Antibody variants against cytochrome b-c1 complex subunit 6

A helical tyrosine, contacted by both antibody chains, marks this site on subunit 6 of the green plant cytochrome b-c1 complex. The structures and binding effects described here, however plausible, are computed and have not been measured.

Target: MADEEPVDQKKLLESICQSNCAKPRNGYEECVKRISGDDTGTMHCTGQYFDYLACIDKCVAPKLFGKLK

Starting Fv: VH: QVQLVQSGAEVKKPGASVKVSCKASGYTFTSFIMHWVRQAPGQGLEWMGFINPYDGTTKYNEKFKGKATMTSDTSASTAYMELSSLRSDDTAVYYCARSDKSSPGSMAYWGQGTTVTVSS VL: DIVMTQSPSTLSASVGDRVTITCKASQSFLEFRAWYQQKPGKAPKLLISDTSKLQSGVPSRFSGSGSGTEFTLTISSLQPDDFATYFCQQSFVSSITFGQGTKLEIK

The predicted pose of the binder on its target:
């Protein structure tokens, strides 16, 4: 009952997971629009970008390691 | 005014370790990612990884996993990168670079570079 | 990994010329694209982020464009200060890679 392992292409899993993470990706893109025109350098979208990256990691990890169930 | 000041040049023998520091000023240290980039003599730029000083999260280029360790000290506004098991082909200039405000994968402000020379 | 290939590797040009540097990616999908300028003995300087967003203090003769696997840096009228090495950069998720560089030399 072994699951098929996508061991060869971590980047393929990340590409698939982009669609699963559309909501945090949209939050990042809206932040970029919101801070457009800020020349002071004090506004930023670092947190939104990391929320997106965290979503990708959460999606990828089960798909890589779920093969051992 | 954003400023990144790196520690001075290092000369090491193969097998040794080195720890490069990058002291930040002119911005809120925990609000931006710190990237590390190396450039071997006469060569292009090679991204090594980044650290988010807010919570210590790191991401490494696969090539440098096990080789580089990135840390930060929030109270000193300083990022660090340690290289272990140095080889002669680790000879390079090592840069820290602060992320751009809207595109955190881009590097808006750079340190002056730290030359690490590894010779037998 | 995504491989970034710049062309040309070396470009000889004169003050006043229009120059274009091209970066091609090995994957059909890129998220973010940037351009850097580096002079000898100096750290790189971010010129353009997000494909075409000119950084503060960068002259308007610099422009970027592109989509998919190919993007370009254009200097509309070359100035003496522009002789340097130029690097493209992409990011895809947490993967960041630079092109090999283009050295822009005075003819």

Numbering is sequential along each chain. H: and L: mark the binder's heavy and light chains, while target residues, including that tyrosine, Y49, carry no prefix. The parent sequence is the best design so far.

Trial 1. G to A at position H:105 changes a CDR-H3 residue with no steady target contact. Bearing this mutation, the binder is predicted to bind far more strongly, and it becomes the parent sequence. The alanine only grazes Y49, but H:I33 now packs against Y49, L:F29 against V7 and L:S94 against L53. Replacing a flexible glycine probably steadies the loop.

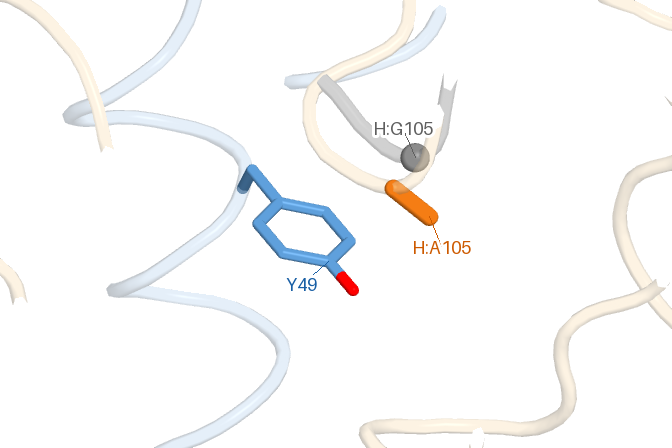
G to A at H:105 beside Y49, with the old side chain gray, the new one orange and the target blue. In every panel, a dashed line is a polar contact in that particular model; only those that persist from model to model count as bonds in the text.

Trial 2. S to I at position H:31 comes with K to Y at position H:101. The serine touches H44 and hydrogen-bonds to T46 through its backbone; the lysine lies against I35 and H44, salt-bridges D38 and pairs backbones with C45. The prediction is a large regression from the parent sequence. No reliable pose emerges, and although losing the positive charge may matter, the two effects cannot be separated.

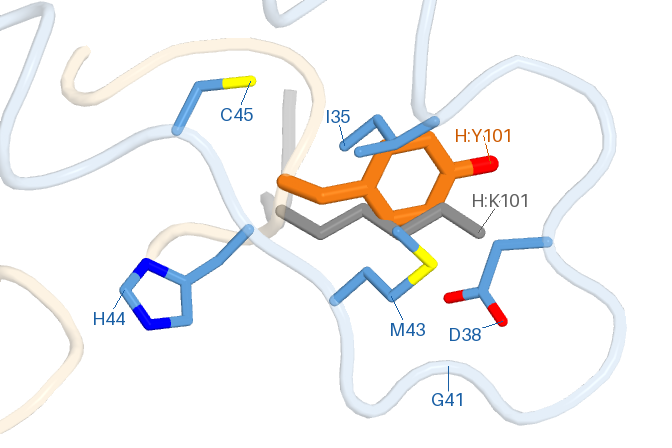
K to Y at H:101, laid onto the parent's pose near I35, D38 and H44.

Trial 3. V to Y at position L:93 enlarges a CDR-L3 residue that touches E14 and I56 and hydrogen-bonds to Y49 through its backbone. The mutation is computed to be unfavorable for binding. Tyrosine keeps those contacts and adds L53, but L:F29 leaves V7, so accommodating the ring may disturb neighboring packing.

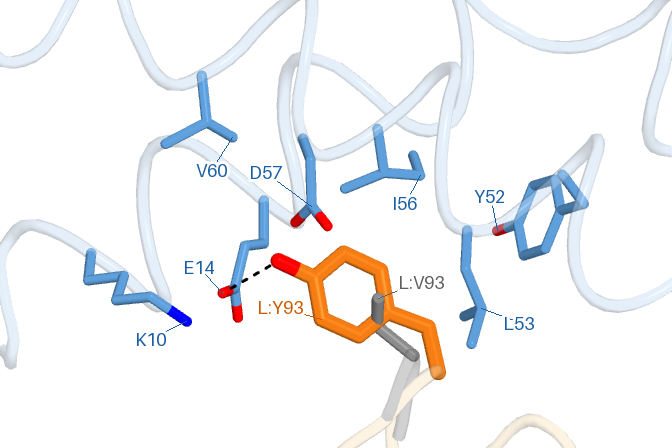
V to Y at L:93 among E14, L53 and I56.

Trial 4. F to D at position L:92 replaces a ring lying along K11, E14, S15 and Q18. With this mutation, the binder is expected to bind far less strongly. Aspartate salt-bridges K11 but sits near the negative E14, and the pose shifts. An ion pair seems a poor substitute for broad packing against this helix.

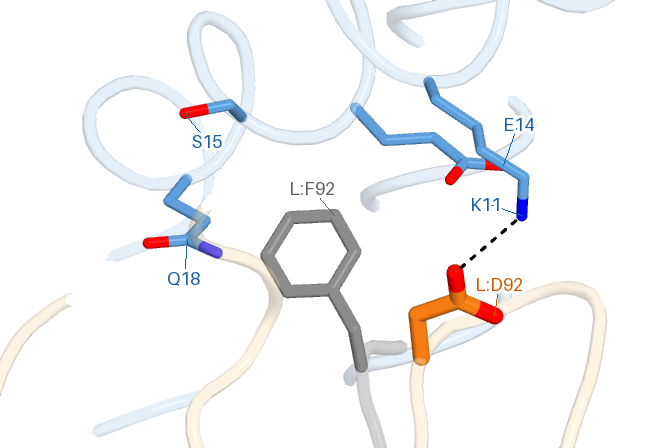
F to D at L:92 beside K11, E14, S15 and Q18.

Trial 5. F to L at position L:29 alters a CDR-L1 residue resting on V7, K11, L12 and S15. Modelled binding falls below that of the parent sequence. Leucine holds no lasting contact, suggesting that this patch needs the ring's reach as well as its hydrophobicity.

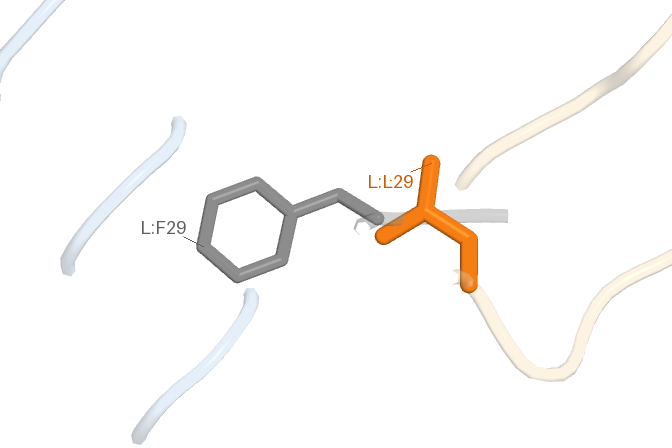
F to L at L:29, with the old binder laid onto the new pose.

Trial 6. F to S at position H:32 replaces a CDR-H1 ring packed against H44. The change is predicted to be unfavorable. Serine just brushes T46, and despite new contacts elsewhere, H:K101 loses its I35 packing and D38 salt bridge. The ring may help position CDR-H3.

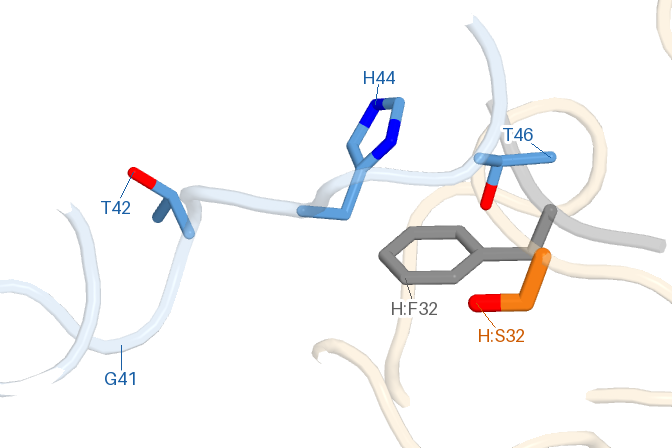
F to S at H:32 near H44 and T46.

Trial 7. E to L at position L:31 changes a residue that salt-bridges R25 and hydrogen-bonds to Q18 and Y52. Bearing leucine, the binder is computed to bind much less strongly. The new side chain finds no stable partner, presumably because a hydrocarbon supplies neither the charge nor the acceptors this polar cluster takes.

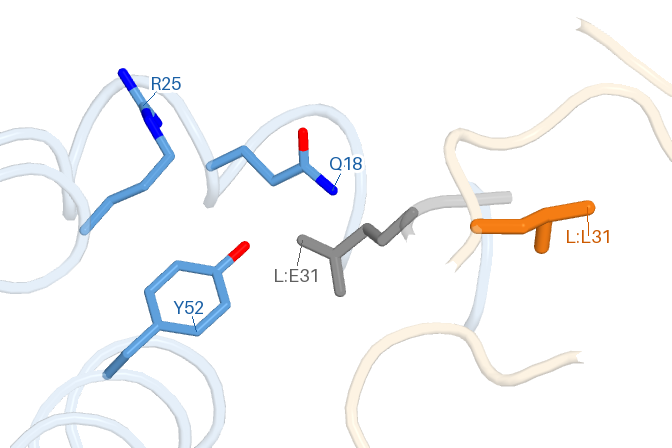
E to L at L:31 with Q18, R25 and Y52.

Trial 8. S to G at position L:94 removes a side chain touching L53. Predicted binding improves on the parent sequence, and the mutation is carried forward. Glycine only skims Y49 and L53, H:K59 loses its D57 salt bridge and approaches the like-charged K10, and L:V93 loses its hydrogen bond to Y49. These contacts do not explain the gain; glycine may relieve backbone strain.

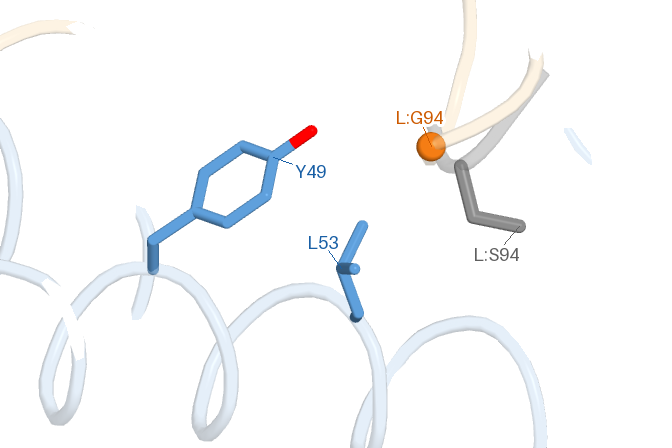
S to G at L:94 near Y49 and L53.

Trial 9. A to M at position H:105 lengthens the side chain grazing Y49. The mutation is modelled as roughly neutral for binding, so alanine stays. Methionine packs against Y49 and F50, while H:I33 loses Y49 and H:N52 loses F50. It appears largely to trade one set of contacts for another.

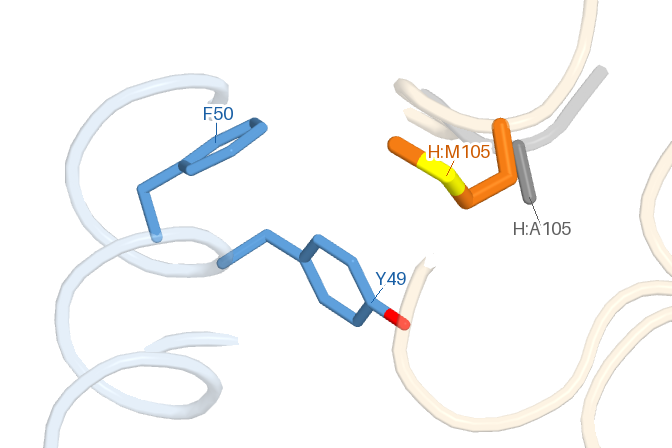
A to M at H:105 beside Y49 and F50.

Trial 10. S to D at position H:31 accompanies K to R at position H:101. The serine contacts H44 and T46, and the lysine I35, D38, H44 and C45. Bearing both mutations, the binder is predicted to bind more strongly and becomes the parent sequence. Both residues preserve those contacts, and arginine adds packing against G41 and M43 and a hydrogen bond to the M43 backbone. Its broad guanidinium plausibly suits this target loop, though neither mutation is tested alone.

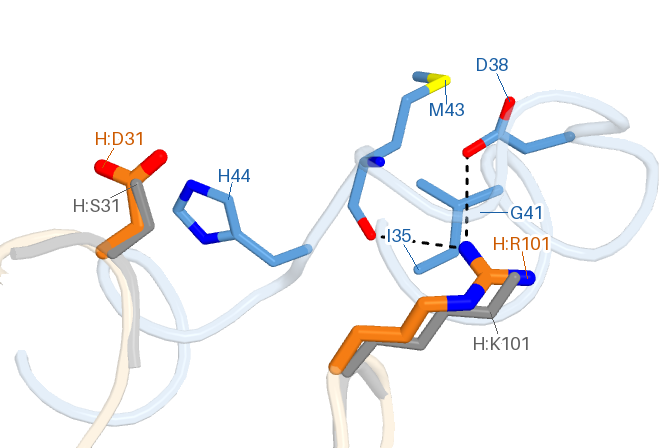
K to R at H:101 and S to D at H:31, with D38, G41, M43 and H44.

Trial 11. V to Y at position L:93 is now made beside L:G94, with the valine still touching E14 and I56. The computed result is again a regression from the parent sequence. Tyrosine adds Y52 packing and a hydrogen bond to Q18, while L:E31 loses its own bond to Q18. Here too, the larger residue seems to gain at a neighbor's expense.

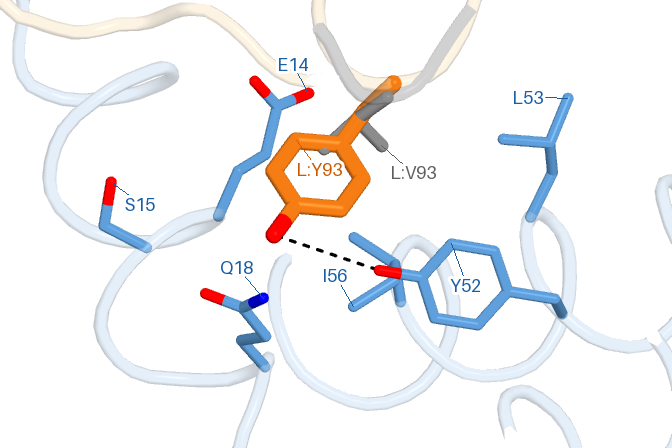
V to Y at L:93 among E14, Q18, Y52 and I56.

Trial 12. N to M at position H:52 changes a CDR-H2 residue resting on the target's F50. The mutation is expected to be about neutral and is not kept. Methionine retains F50 and reaches T46, suggesting that the amide is dispensable and the extra packing worth little.

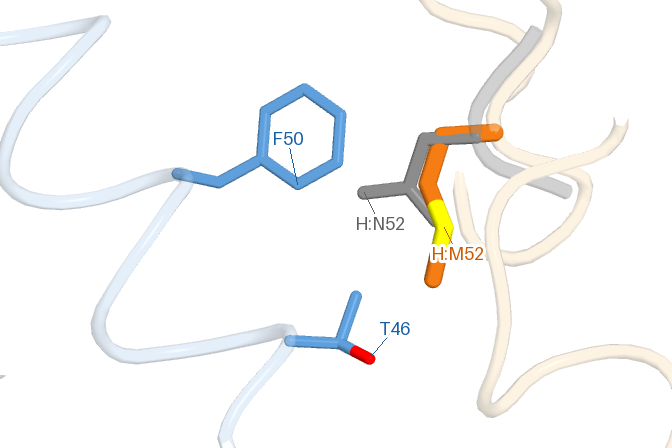
N to M at H:52 beside T46 and F50.

Trial 13. N to G at position H:52 is paired with P to S at position H:104. The asparagine touches F50, and the proline lies against Y28 and Y49. With both mutations, the binder is predicted to bind far less strongly and cannot be placed with confidence. Lost packing and looser loops are plausible causes, but either mutation could be responsible.

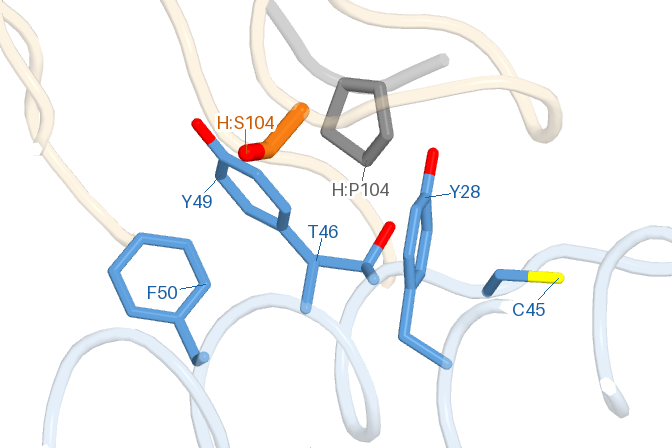
P to S at H:104, laid onto the parent's pose near Y28, Y49 and F50.

Trial 14. D to N at position H:31 neutralizes a residue that touches H44 and hydrogen-bonds to T46 through its backbone. Modelled binding is essentially unchanged from the parent sequence, which keeps aspartate. Asparagine makes the same contacts, so the negative charge probably contributes little.

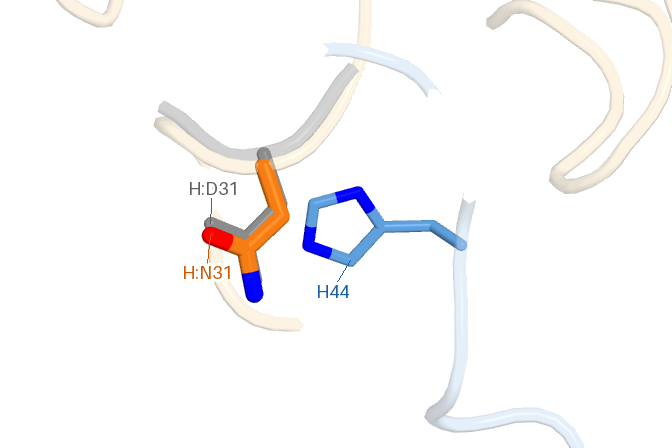
D to N at H:31 beside H44.

Trial 15. I to M at position H:33 exchanges a branched side chain lying against Y49 and F50. The mutation is computed to be roughly neutral, and isoleucine stays. Methionine covers the same rings, which apparently accept either hydrophobic shape.

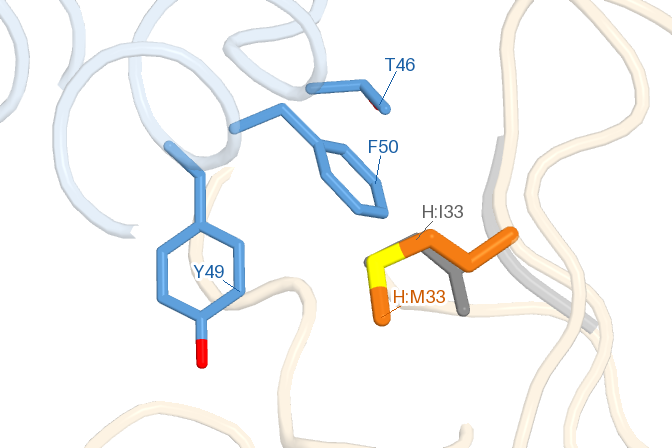
I to M at H:33 with T46, Y49 and F50.

Trial 16. R to I at position H:101 replaces the residue engaging I35, D38, G41, M43, H44 and C45. Bearing isoleucine, the binder is expected to bind far less strongly. There is no dependable pose to inspect, but a short, branched hydrocarbon cannot reproduce arginine's salt bridge or side-chain hydrogen bonding, a likely cause.

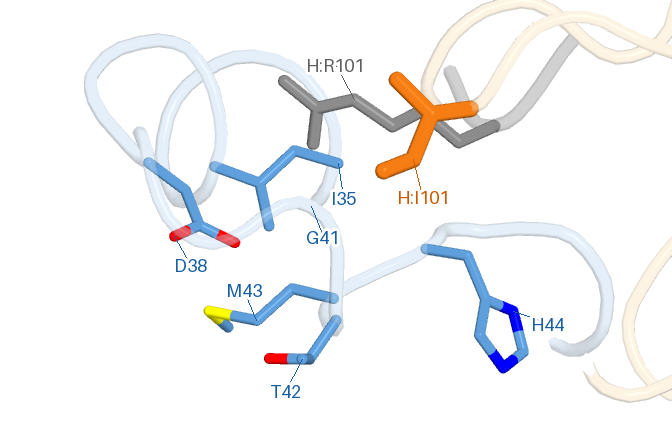
R to I at H:101 with I35, D38, M43 and H44.

Trial 17. F to L at position L:92 replaces the ring now covering K11, E14 and S15. Predicted binding drops far below that of the parent sequence. Leucine scarcely reaches Q18, L:I2 loses K11, and L:F29 loses K11 and L12. Since aspartate also fares badly here, the ring's size and flat shape probably support the surrounding packing.

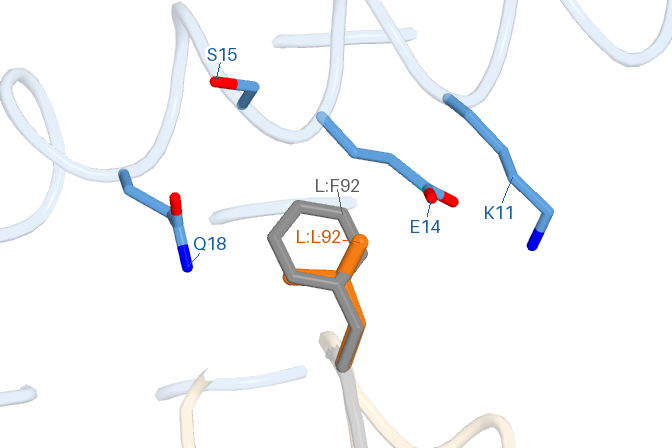
F to L at L:92 beside K11, E14, S15 and Q18.

The best design comes from trial 10 and carries G to A at H:105, S to G at L:94, S to D at H:31 and K to R at H:101. Its interface is confidently modelled, and its predicted binding is far better than that of the starting Fv.

Final Fv: VH: QVQLVQSGAEVKKPGASVKVSCKASGYTFTDFIMHWVRQAPGQGLEWMGFINPYDGTTKYNEKFKGKATMTSDTSASTAYMELSSLRSDDTAVYYCARSDRSSPASMAYWGQGTTVTVSS VL: DIVMTQSPSTLSASVGDRVTITCKASQSFLEFRAWYQQKPGKAPKLLISDTSKLQSGVPSRFSGSGSGTEFTLTISSLQPDDFATYFCQQSFVGSITFGQGTKLEIK

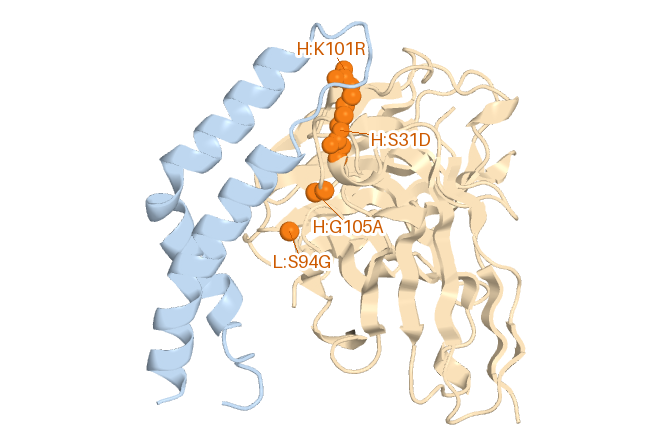
The final complex, with the target pale blue, the binder pale orange and side chains that differ from the start as orange spheres.

On the heavy chain, the predictions favor a long, positive side chain at H:101 facing the D38 to C45 loop, and a ring at H:32 against H44. Near Y28, Y49 and F50, they favor alanine or methionine over glycine at H:105. Keeping H:P104 looks prudent, though it is never changed alone. There is latitude for aspartate or asparagine at H:31, and for methionine at H:33 or H:52.

On the light chain, they favor phenylalanines at L:29 and L:92 along the K11 to S15 helix, glutamate at L:31 for Q18, R25 and Y52, a compact valine at L:93 and glycine at L:94. They argue against shrinking those rings, making H:101 or L:31 hydrophobic, or putting tyrosine at L:93, where added contacts come with losses nearby.